The target, a putative restriction endonuclease domain-containing protein from Calothrix elsteri (possibly one domain of it): MNGVTSKGTQNQDQEHKKTLYEQLGVLEYWLFDPKGEWIVEKLRGYRLQNDIYQLITDGQCQALGLGISVEGQLLGLYRTDTGEKLLIPTELAEQLQYERQRADIQQERAEKLAEYLRRREAACR

The starting design, an 84-residue minibinder: GPWYVYYRDKEGRGYRTFETFEDLLNFIAEMNLKGATLFIMRDIESEEELEEFLRKAEIISKEEAKDPGILALHIFRDAKKLKQ

Here is the predicted structure of the unmutated complex.
Amino acid sequence: MNGVTSKGTQNQDQEHKKTLYEQLGVLEYWLFDPKGEWIVEKLRGYRLQNDIYQLITDGQCQALGLGISVEGQLLGLYRTDTGEKLLIPTELAEQLQYERQRADIQQERAEKLAEYLRRREAACR
Amino acid sequence: GPWYVYYRDKEGRGYRTFETFEDLLNFIAEMNLKGATLFIMRDIESEEELEEFLRKAEIISKEEAKDPGILALHIFRDAKKLKQ
Repeated sequence: MNGVTSKGTQNQDQEHKKTLYEQLGVLEYWLFDPKGEWIVEKLRGYRLQNDIYQLITDGQCQALGLGISVEGQLLGLYRTDTGEKLLIPTELAEQLQYERQRADIQQERAEKLAEYLRRREAACR
Repeated sequence: GPWYVYYRDKEGRGYRTFETFEDLLNFIAEMNLKGATLFIMRDIESEEELEEFLRKAEIISKEEAKDPGILALHIFRDAKKLKQ
């Protein structure tokens, strides 16, 4: 027995959703199940082409210009045009703190150099 | 134009608009952390289009609620850029 059959109604529910969402005009439809309890491959995407959903196999969300990958319990979201990863709020906060710390260090180094040079000038007077 | 987002998370349902793509993407990243269901459309030009978007999003939201805990992302067509 494989894990795909653990949800006896999952295939019927998915086919119903595909039909409904096609009729409602959903261009792309993505599902993420981080524990794999409903979706064994954890991430599944569909794109509407010629009025029929096609399974997305390259991890590309063309409608938003994003590459999507499974990264532990979260999705990694990447801009297709730059390759840059979109940071979650926690990661963004950590990066902002790092940049502030780096700027403070650079300011401190500049202030110490300026003080050193003033001291040498004063000593010559 | 603005991006329109209807969402559902553990705390309930909400509706947001974002003027820039970057703000939309930051919101998507945040909601990924929460396991939310998102419904996204761009360039709604009338109250009638907004009402239709919200109606469709509510229908889909009820279907997604049958499988709680799954993050879902639903992207509607960009009416100005994707019409043929």

The site centred on a target strand running from Leu27 to Phe32, with which the binder's fourth strand paired through backbone hydrogen bonds. The binder's first helix covered a hydrophobic patch including target Leu64, Leu66 and Leu86, while its second lay against the target helix carrying Lys17, Tyr21 and Leu24. All structures and binding outcomes here were predictions, with no measurements behind them. Each variant was built on the best design so far, called the baseline, and all mutations were in the binder.

## Variant 1

Lysine went in place of Glu22, glycine in place of Asp67 and aspartate in place of Leu73. The two acids had formed salt bridges with target Arg79 and Lys17, and the leucine had paired with and packed against target Trp30. Predicted binding suffered. The pose shifted, both bridges disappeared and Asp73 left Trp30 for target Leu27; any of these changes could have contributed.

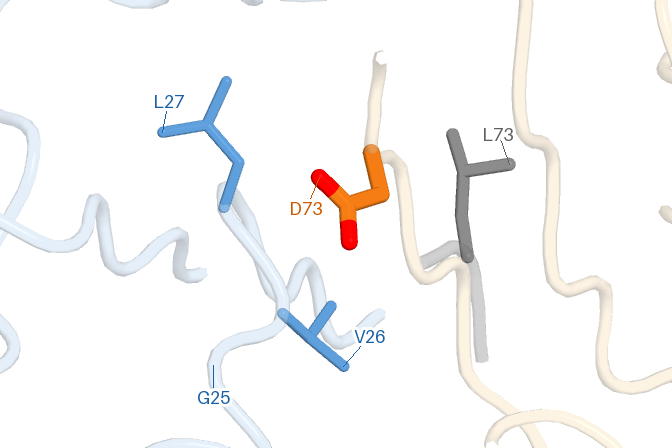
Aspartate (orange) in place of Leu73 (gray), with target Gly25, Val26 and Leu27 in blue. Only one of the repeated predictions is pictured each time, with dashes for its possible hydrogen bonds; some don't hold up in repeat predictions, and the text doesn't count them.

## Variant 2

Glutamate went in place of both Asp67, the partner of target Lys17, and Ala72, which had grazed target Trp30 and Leu31. The variant was predicted to outperform the baseline and replaced it. Glu67 traded its salt bridge for packing against target Trp38, and Glu72 rested on Leu31. Added packing may have outweighed the lost polar contacts, which included binder Glu22's salt bridge.

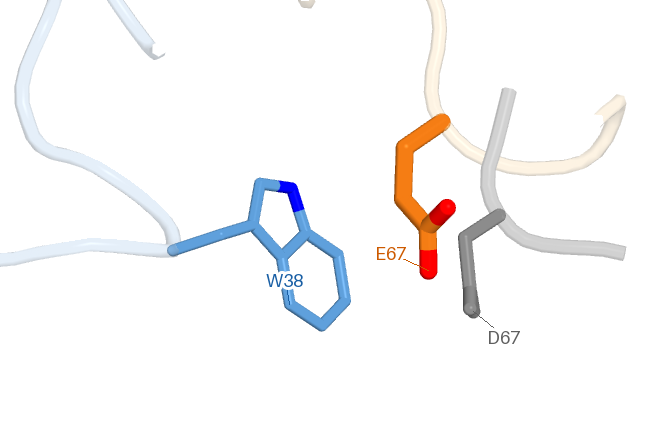
Glutamate in place of Asp67, with target Trp38.

## Variant 3

This variant had glutamine in place of Leu24, lysine in place of Ile28 and aspartate in place of Glu72. The first two had only brushed target Leu64, while Glu72 had contacted target Leu31. Predicted affinity fell sharply. The pose shifted, Asp72 met target Tyr29, and neither new helix residue held a target contact. Polar side chains may have disturbed the binder's own hydrophobic packing.

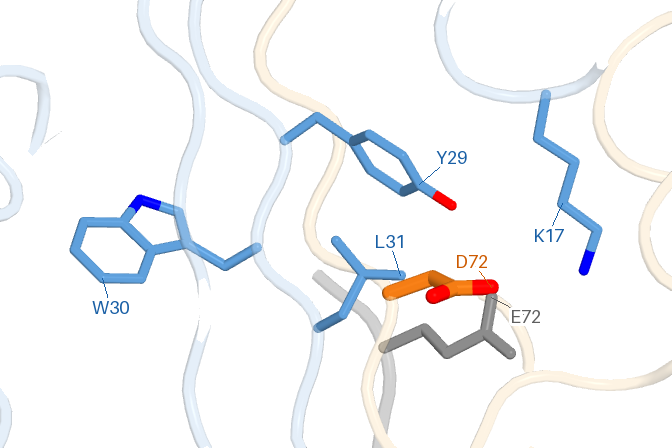
Aspartate in place of Glu72, with target Tyr29, Trp30 and Leu31.

## Variant 4

Isoleucine went in place of Leu73 and phenylalanine in place of Ile75. The leucine had lain against target Trp30, and Ile75 against target Ala63 and Leu64. Modelled recognition of the target about equalled the baseline's. Strand pairing survived a shift in pose. Phe75 reached more of the target, including Trp30 and Cys61, perhaps offsetting the packing that Ile73 gave up.

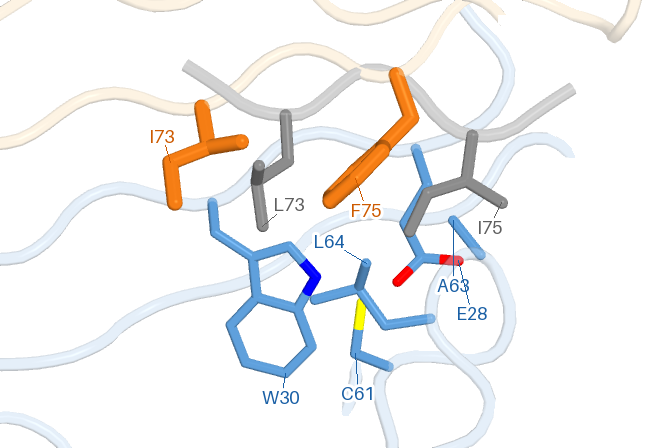
Isoleucine and phenylalanine in place of Leu73 and Ile75, with target Trp30, Cys61 and Leu64.

## Variant 5

Valine went in place of Ala29, which had touched target Ile88, and methionine in place of Lys56, which had touched target Leu24. Together they reduced predicted affinity. Val29 added target Leu86 and Met56 kept its partner, but binder Phe21 and Ile59 lost hydrophobic contacts, suggesting that both helices sat less snugly.

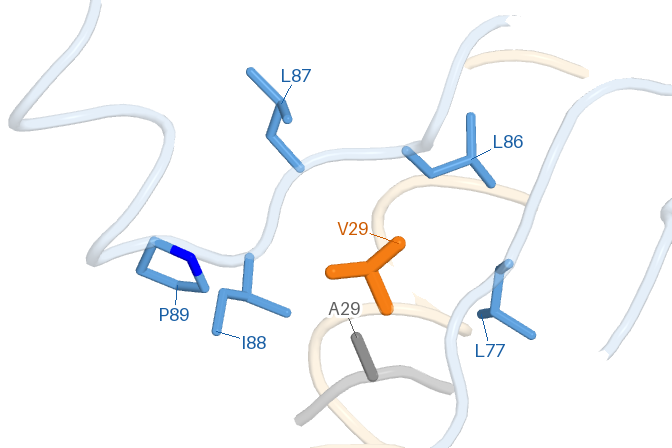
Valine in place of Ala29, with target Leu86 and Ile88.

## Variant 6

The mutations were tryptophan in place of Glu63, which had skimmed target Leu20, and methionine in place of Glu72, the neighbour of target Leu31. Predicted binding suffered badly. The binder adopted a different pose, with Met72 pairing with target Glu28 and Trp30 and Trp63 finding no lasting partner. A new hydrophobic side chain may have favoured another alignment of the strands.

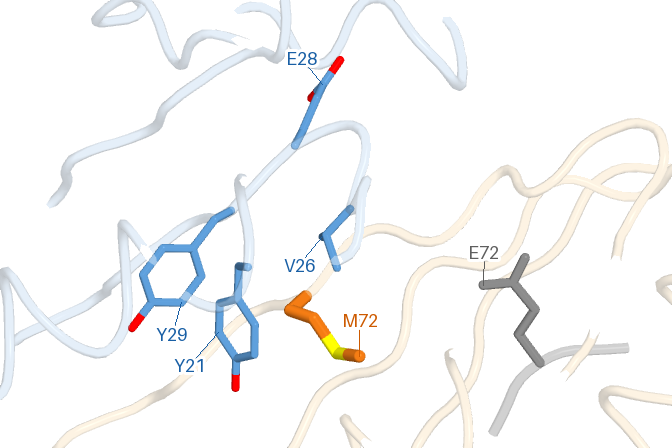
Methionine in place of Glu72, with target Tyr21, Val26 and Glu28.

## Variant 7

Tyrosine went in place of Phe21, which had covered target Leu64 and Leu66, and glutamine in place of Asn32, which had touched target Leu75. The variant performed better in prediction and became the baseline. Binder Tyr21 hydrogen-bonded to the backbone of target Leu64 and Gly65 and packed against Leu64 and Arg79. Gln32 bonded to the backbone of target Leu75 and contacted Leu74. The added hydroxyl and longer amide probably reached backbone groups more easily, though neither was tested alone.

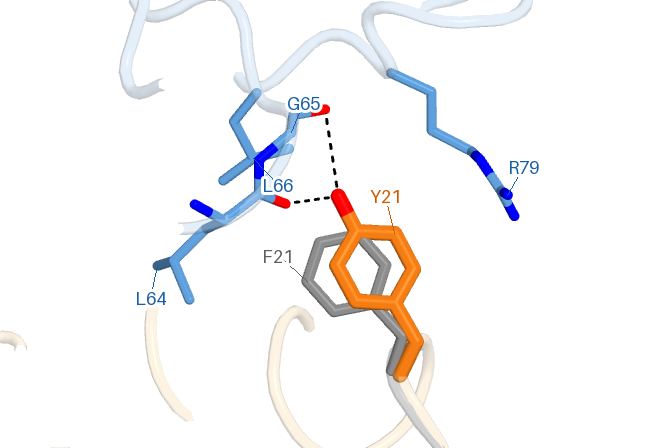
Tyrosine in place of Phe21, with target Leu64, Gly65 and Arg79.

## Variant 8

Histidine went in place of Leu33, tyrosine in place of Lys56 and asparagine in place of Glu72. These had contacted target Thr90, Leu24 and Leu31, respectively. Computed affinity dropped steeply. His33 met target Leu74 and Ile88, and Asn72 stayed on Leu31, but Tyr56 lacked the lysine's hydrogen bond to the Leu24 backbone. Binder Ile59, Glu63 and Glu67 also lost contacts, so the second helix may have loosened.

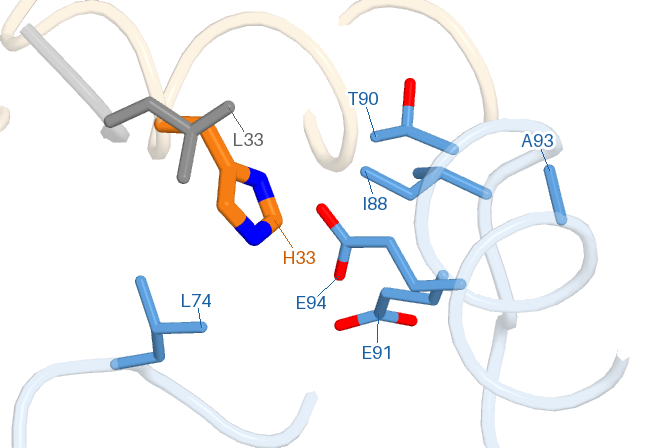
Histidine in place of Leu33, with target Leu74, Ile88 and Thr90.

## Variant 9

Serine went in place of Thr20, which had no stable target contact, and tyrosine in place of Gly69, which had grazed target Phe32 and Pro34. Predicted recognition roughly matched the baseline's. Ser20 stayed unengaged, while Tyr69 packed against target Pro34 and Lys35 and hydrogen-bonded to Glu37. These contacts did not explain the lack of gain.

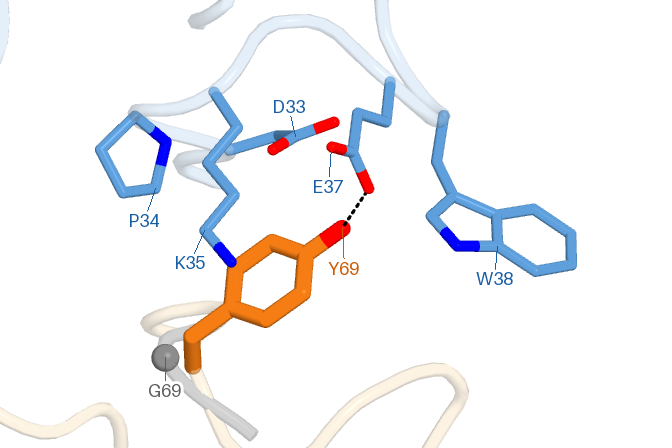
Tyrosine in place of Gly69, with target Pro34, Lys35 and Glu37.

## Variant 10

This variant carried leucine in place of Ala29, which had touched target Ile88, and tyrosine in place of Pro68, which had no regular target partner. The pair was about neutral for predicted affinity. Leu29 added target Leu77 and Leu86, and Tyr68 remained free. Position 29 apparently had room, so bulk there was unlikely to explain variant 5 by itself.

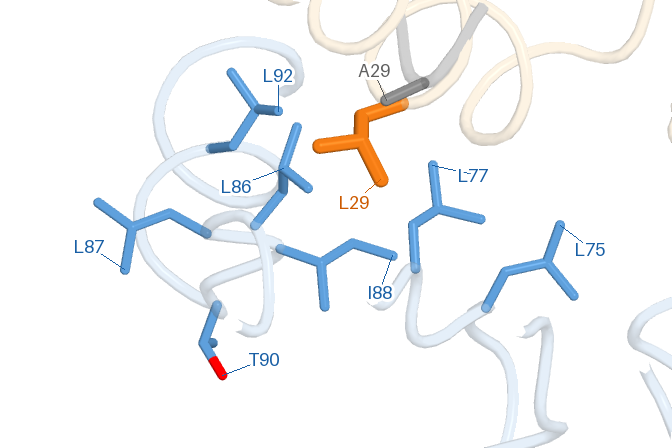
Leucine in place of Ala29, with target Leu77, Leu86 and Ile88.

## Variant 11

Aspartate went in place of Glu22, by then only lightly touching target Arg79, and methionine in place of Leu25, which had covered target Leu66 and Leu86. Predicted binding was essentially unaffected. Asp22 formed a salt bridge with Arg79, and Met25 kept both leucine contacts while also reaching the arginine. Such a bridge may only repay the cost of taking its charges away from water.

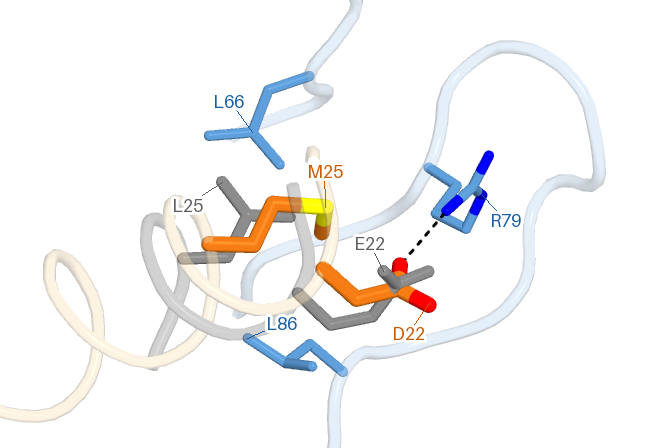
Aspartate and methionine in place of Glu22 and Leu25, with target Leu66, Arg79 and Leu86.

## Variant 12

Aspartate went in place of Glu63 and lysine in place of Glu67, which had rested on target Leu20 and Trp38, respectively. The variant was predicted to perform on par with the baseline. Asp63 lost its contact, while Lys67 stayed on Trp38, suggesting that this packing depended more on the side chain's carbons than on its charge.

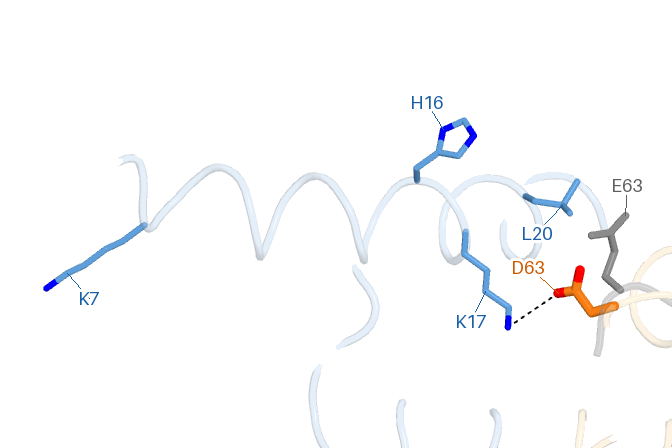
Aspartate in place of Glu63, with target His16, Lys17 and Leu20.

## Variant 13

The mutations were arginine in place of Glu63, which had contacted target Leu20, and methionine in place of Leu73, the partner of target Trp30. Computed affinity stayed about level. Arg63 only brushed the target, while Met73 kept both the backbone bond and the packing, as might be expected of another flexible hydrophobic residue.

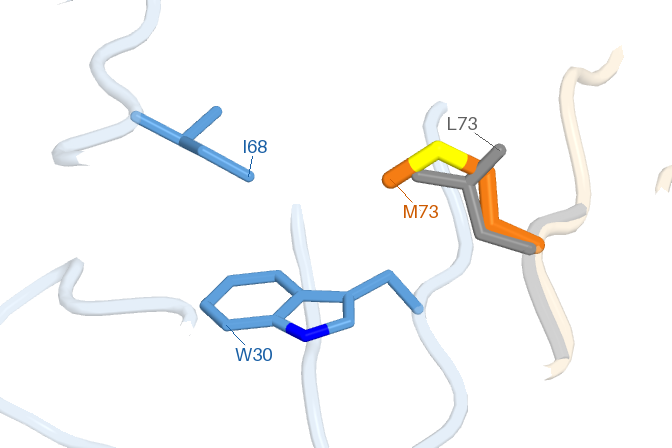
Methionine in place of Leu73, with target Trp30 and Ile68.

## Variant 14

Serine went in place of Glu22, and arginine in place of both Glu63 and Leu73. The first had grazed target Arg79, and the others had packed against target Leu20 and Trp30. Predicted recognition was far poorer than the baseline's. Ser22 hydrogen-bonded to Arg79 and Arg63 lay on Leu20, while Arg73 kept its backbone bond but lost the Trp30 packing. Since Arg63 had been tolerated before, a charge at position 73 was the likeliest cause, echoing variant 1.

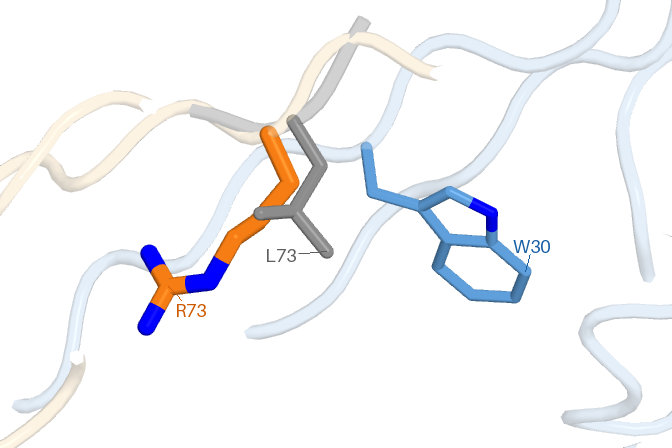
Arginine in place of Leu73, with target Trp30.

## Variant 15

Aspartate went in place of Glu67, leucine in place of Gly69 and serine in place of Ala79. Only Glu67 had made a firm contact, with target Trp38. The combination was roughly neutral for predicted affinity. Asp67 bridged to target Lys17, and the other two did not engage, so one modest interaction seemingly replaced another.

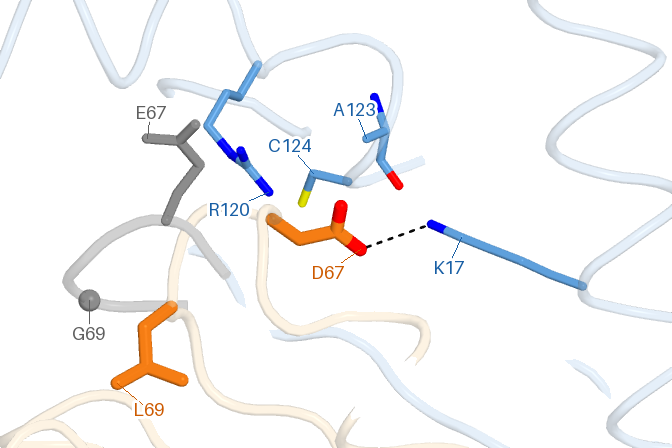
Aspartate and leucine in place of Glu67 and Gly69, with target Lys17, Arg120, Ala123 and Cys124.

## Variant 16

Alanine went in place of Asn26, tryptophan in place of Arg77 and glutamate in place of Lys83. Arg77 had skimmed target Gly25, Leu27 and Leu48, while the others had no persistent contacts. Predicted binding suffered. Trp77 settled on Leu27, and the other two remained unengaged. Binder Leu33 lost target Thr90, but it had done so in neutral variants too, leaving the decline unexplained.

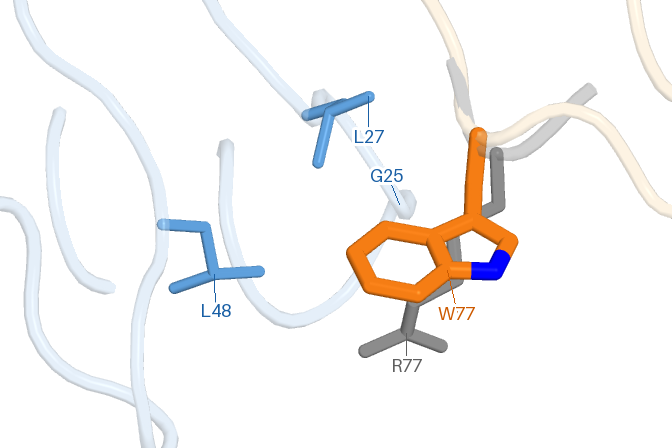
Tryptophan in place of Arg77, with target Gly25, Leu27 and Leu48.

## Variant 17

Threonine went in place of Asp9, tyrosine in place of Gly69 and glycine in place of Glu72. Asp9 had lacked a target partner, Gly69 had brushed target Phe32 and Pro34, and Glu72 had rested on target Leu31. The variant was predicted to outperform the baseline and was kept. None of the new residues made a firm contact, but the pose shifted: binder Glu64 packed against target Tyr21, Glu67 bridged to target Lys17, and Ile70 regained target Leu31. Removing the side chain at 72 may have allowed this resettling, though no variant isolated it.

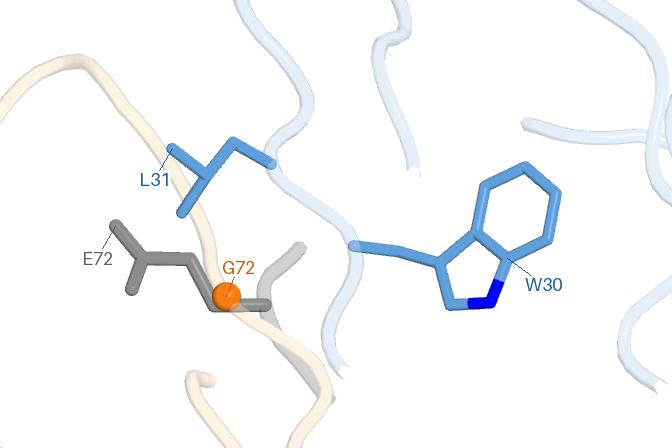
Glycine in place of Glu72, with target Trp30 and Leu31.

## What the predictions favoured

The best design was variant 17: GPWYVYYRTKEGRGYRTFETYEDLLNFIAEMQLKGATLFIMRDIESEEELEEFLRKAEIISKEEAKEPYILGLHIFRDAKKLKQ

It carried Thr9, Tyr21, Gln32, Glu67, Tyr69 and Gly72 from variants 2, 7 and 17. Its interface was confidently modelled, and its predicted binding was far better than the starting design's.

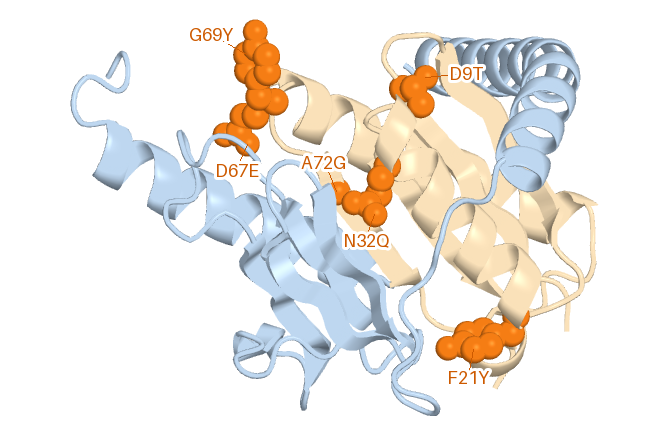
The final complex, with the target pale blue, the binder pale orange and the side chains changed from the start as orange spheres.

The predictions favoured a binder strand paired to the target through positions 71, 73 and 75, with hydrophobic side chains at 73 and 75 against target Trp30 and Leu64. On the first helix, they favoured nonpolar residues at 25, 29 and 33, with Tyr21 and Gln32 together supplying hydrogen bonds to the target backbone. Binder Lys56, Ile59, Ile60 and Glu64 held the target helix, while Ile70 covered target Leu31 and Trp38. Loop positions 67 to 69 accepted varied side chains, and extra contacts alone did not ensure a gain.

The features to avoid, each inferred from combined mutations, were charge at binder position 73, polar residues at 24 and 28, and replacement of Lys56. Position 72 called for particular care: glutamate and glycine accompanied predicted gains, whereas aspartate, asparagine and methionine accompanied large losses.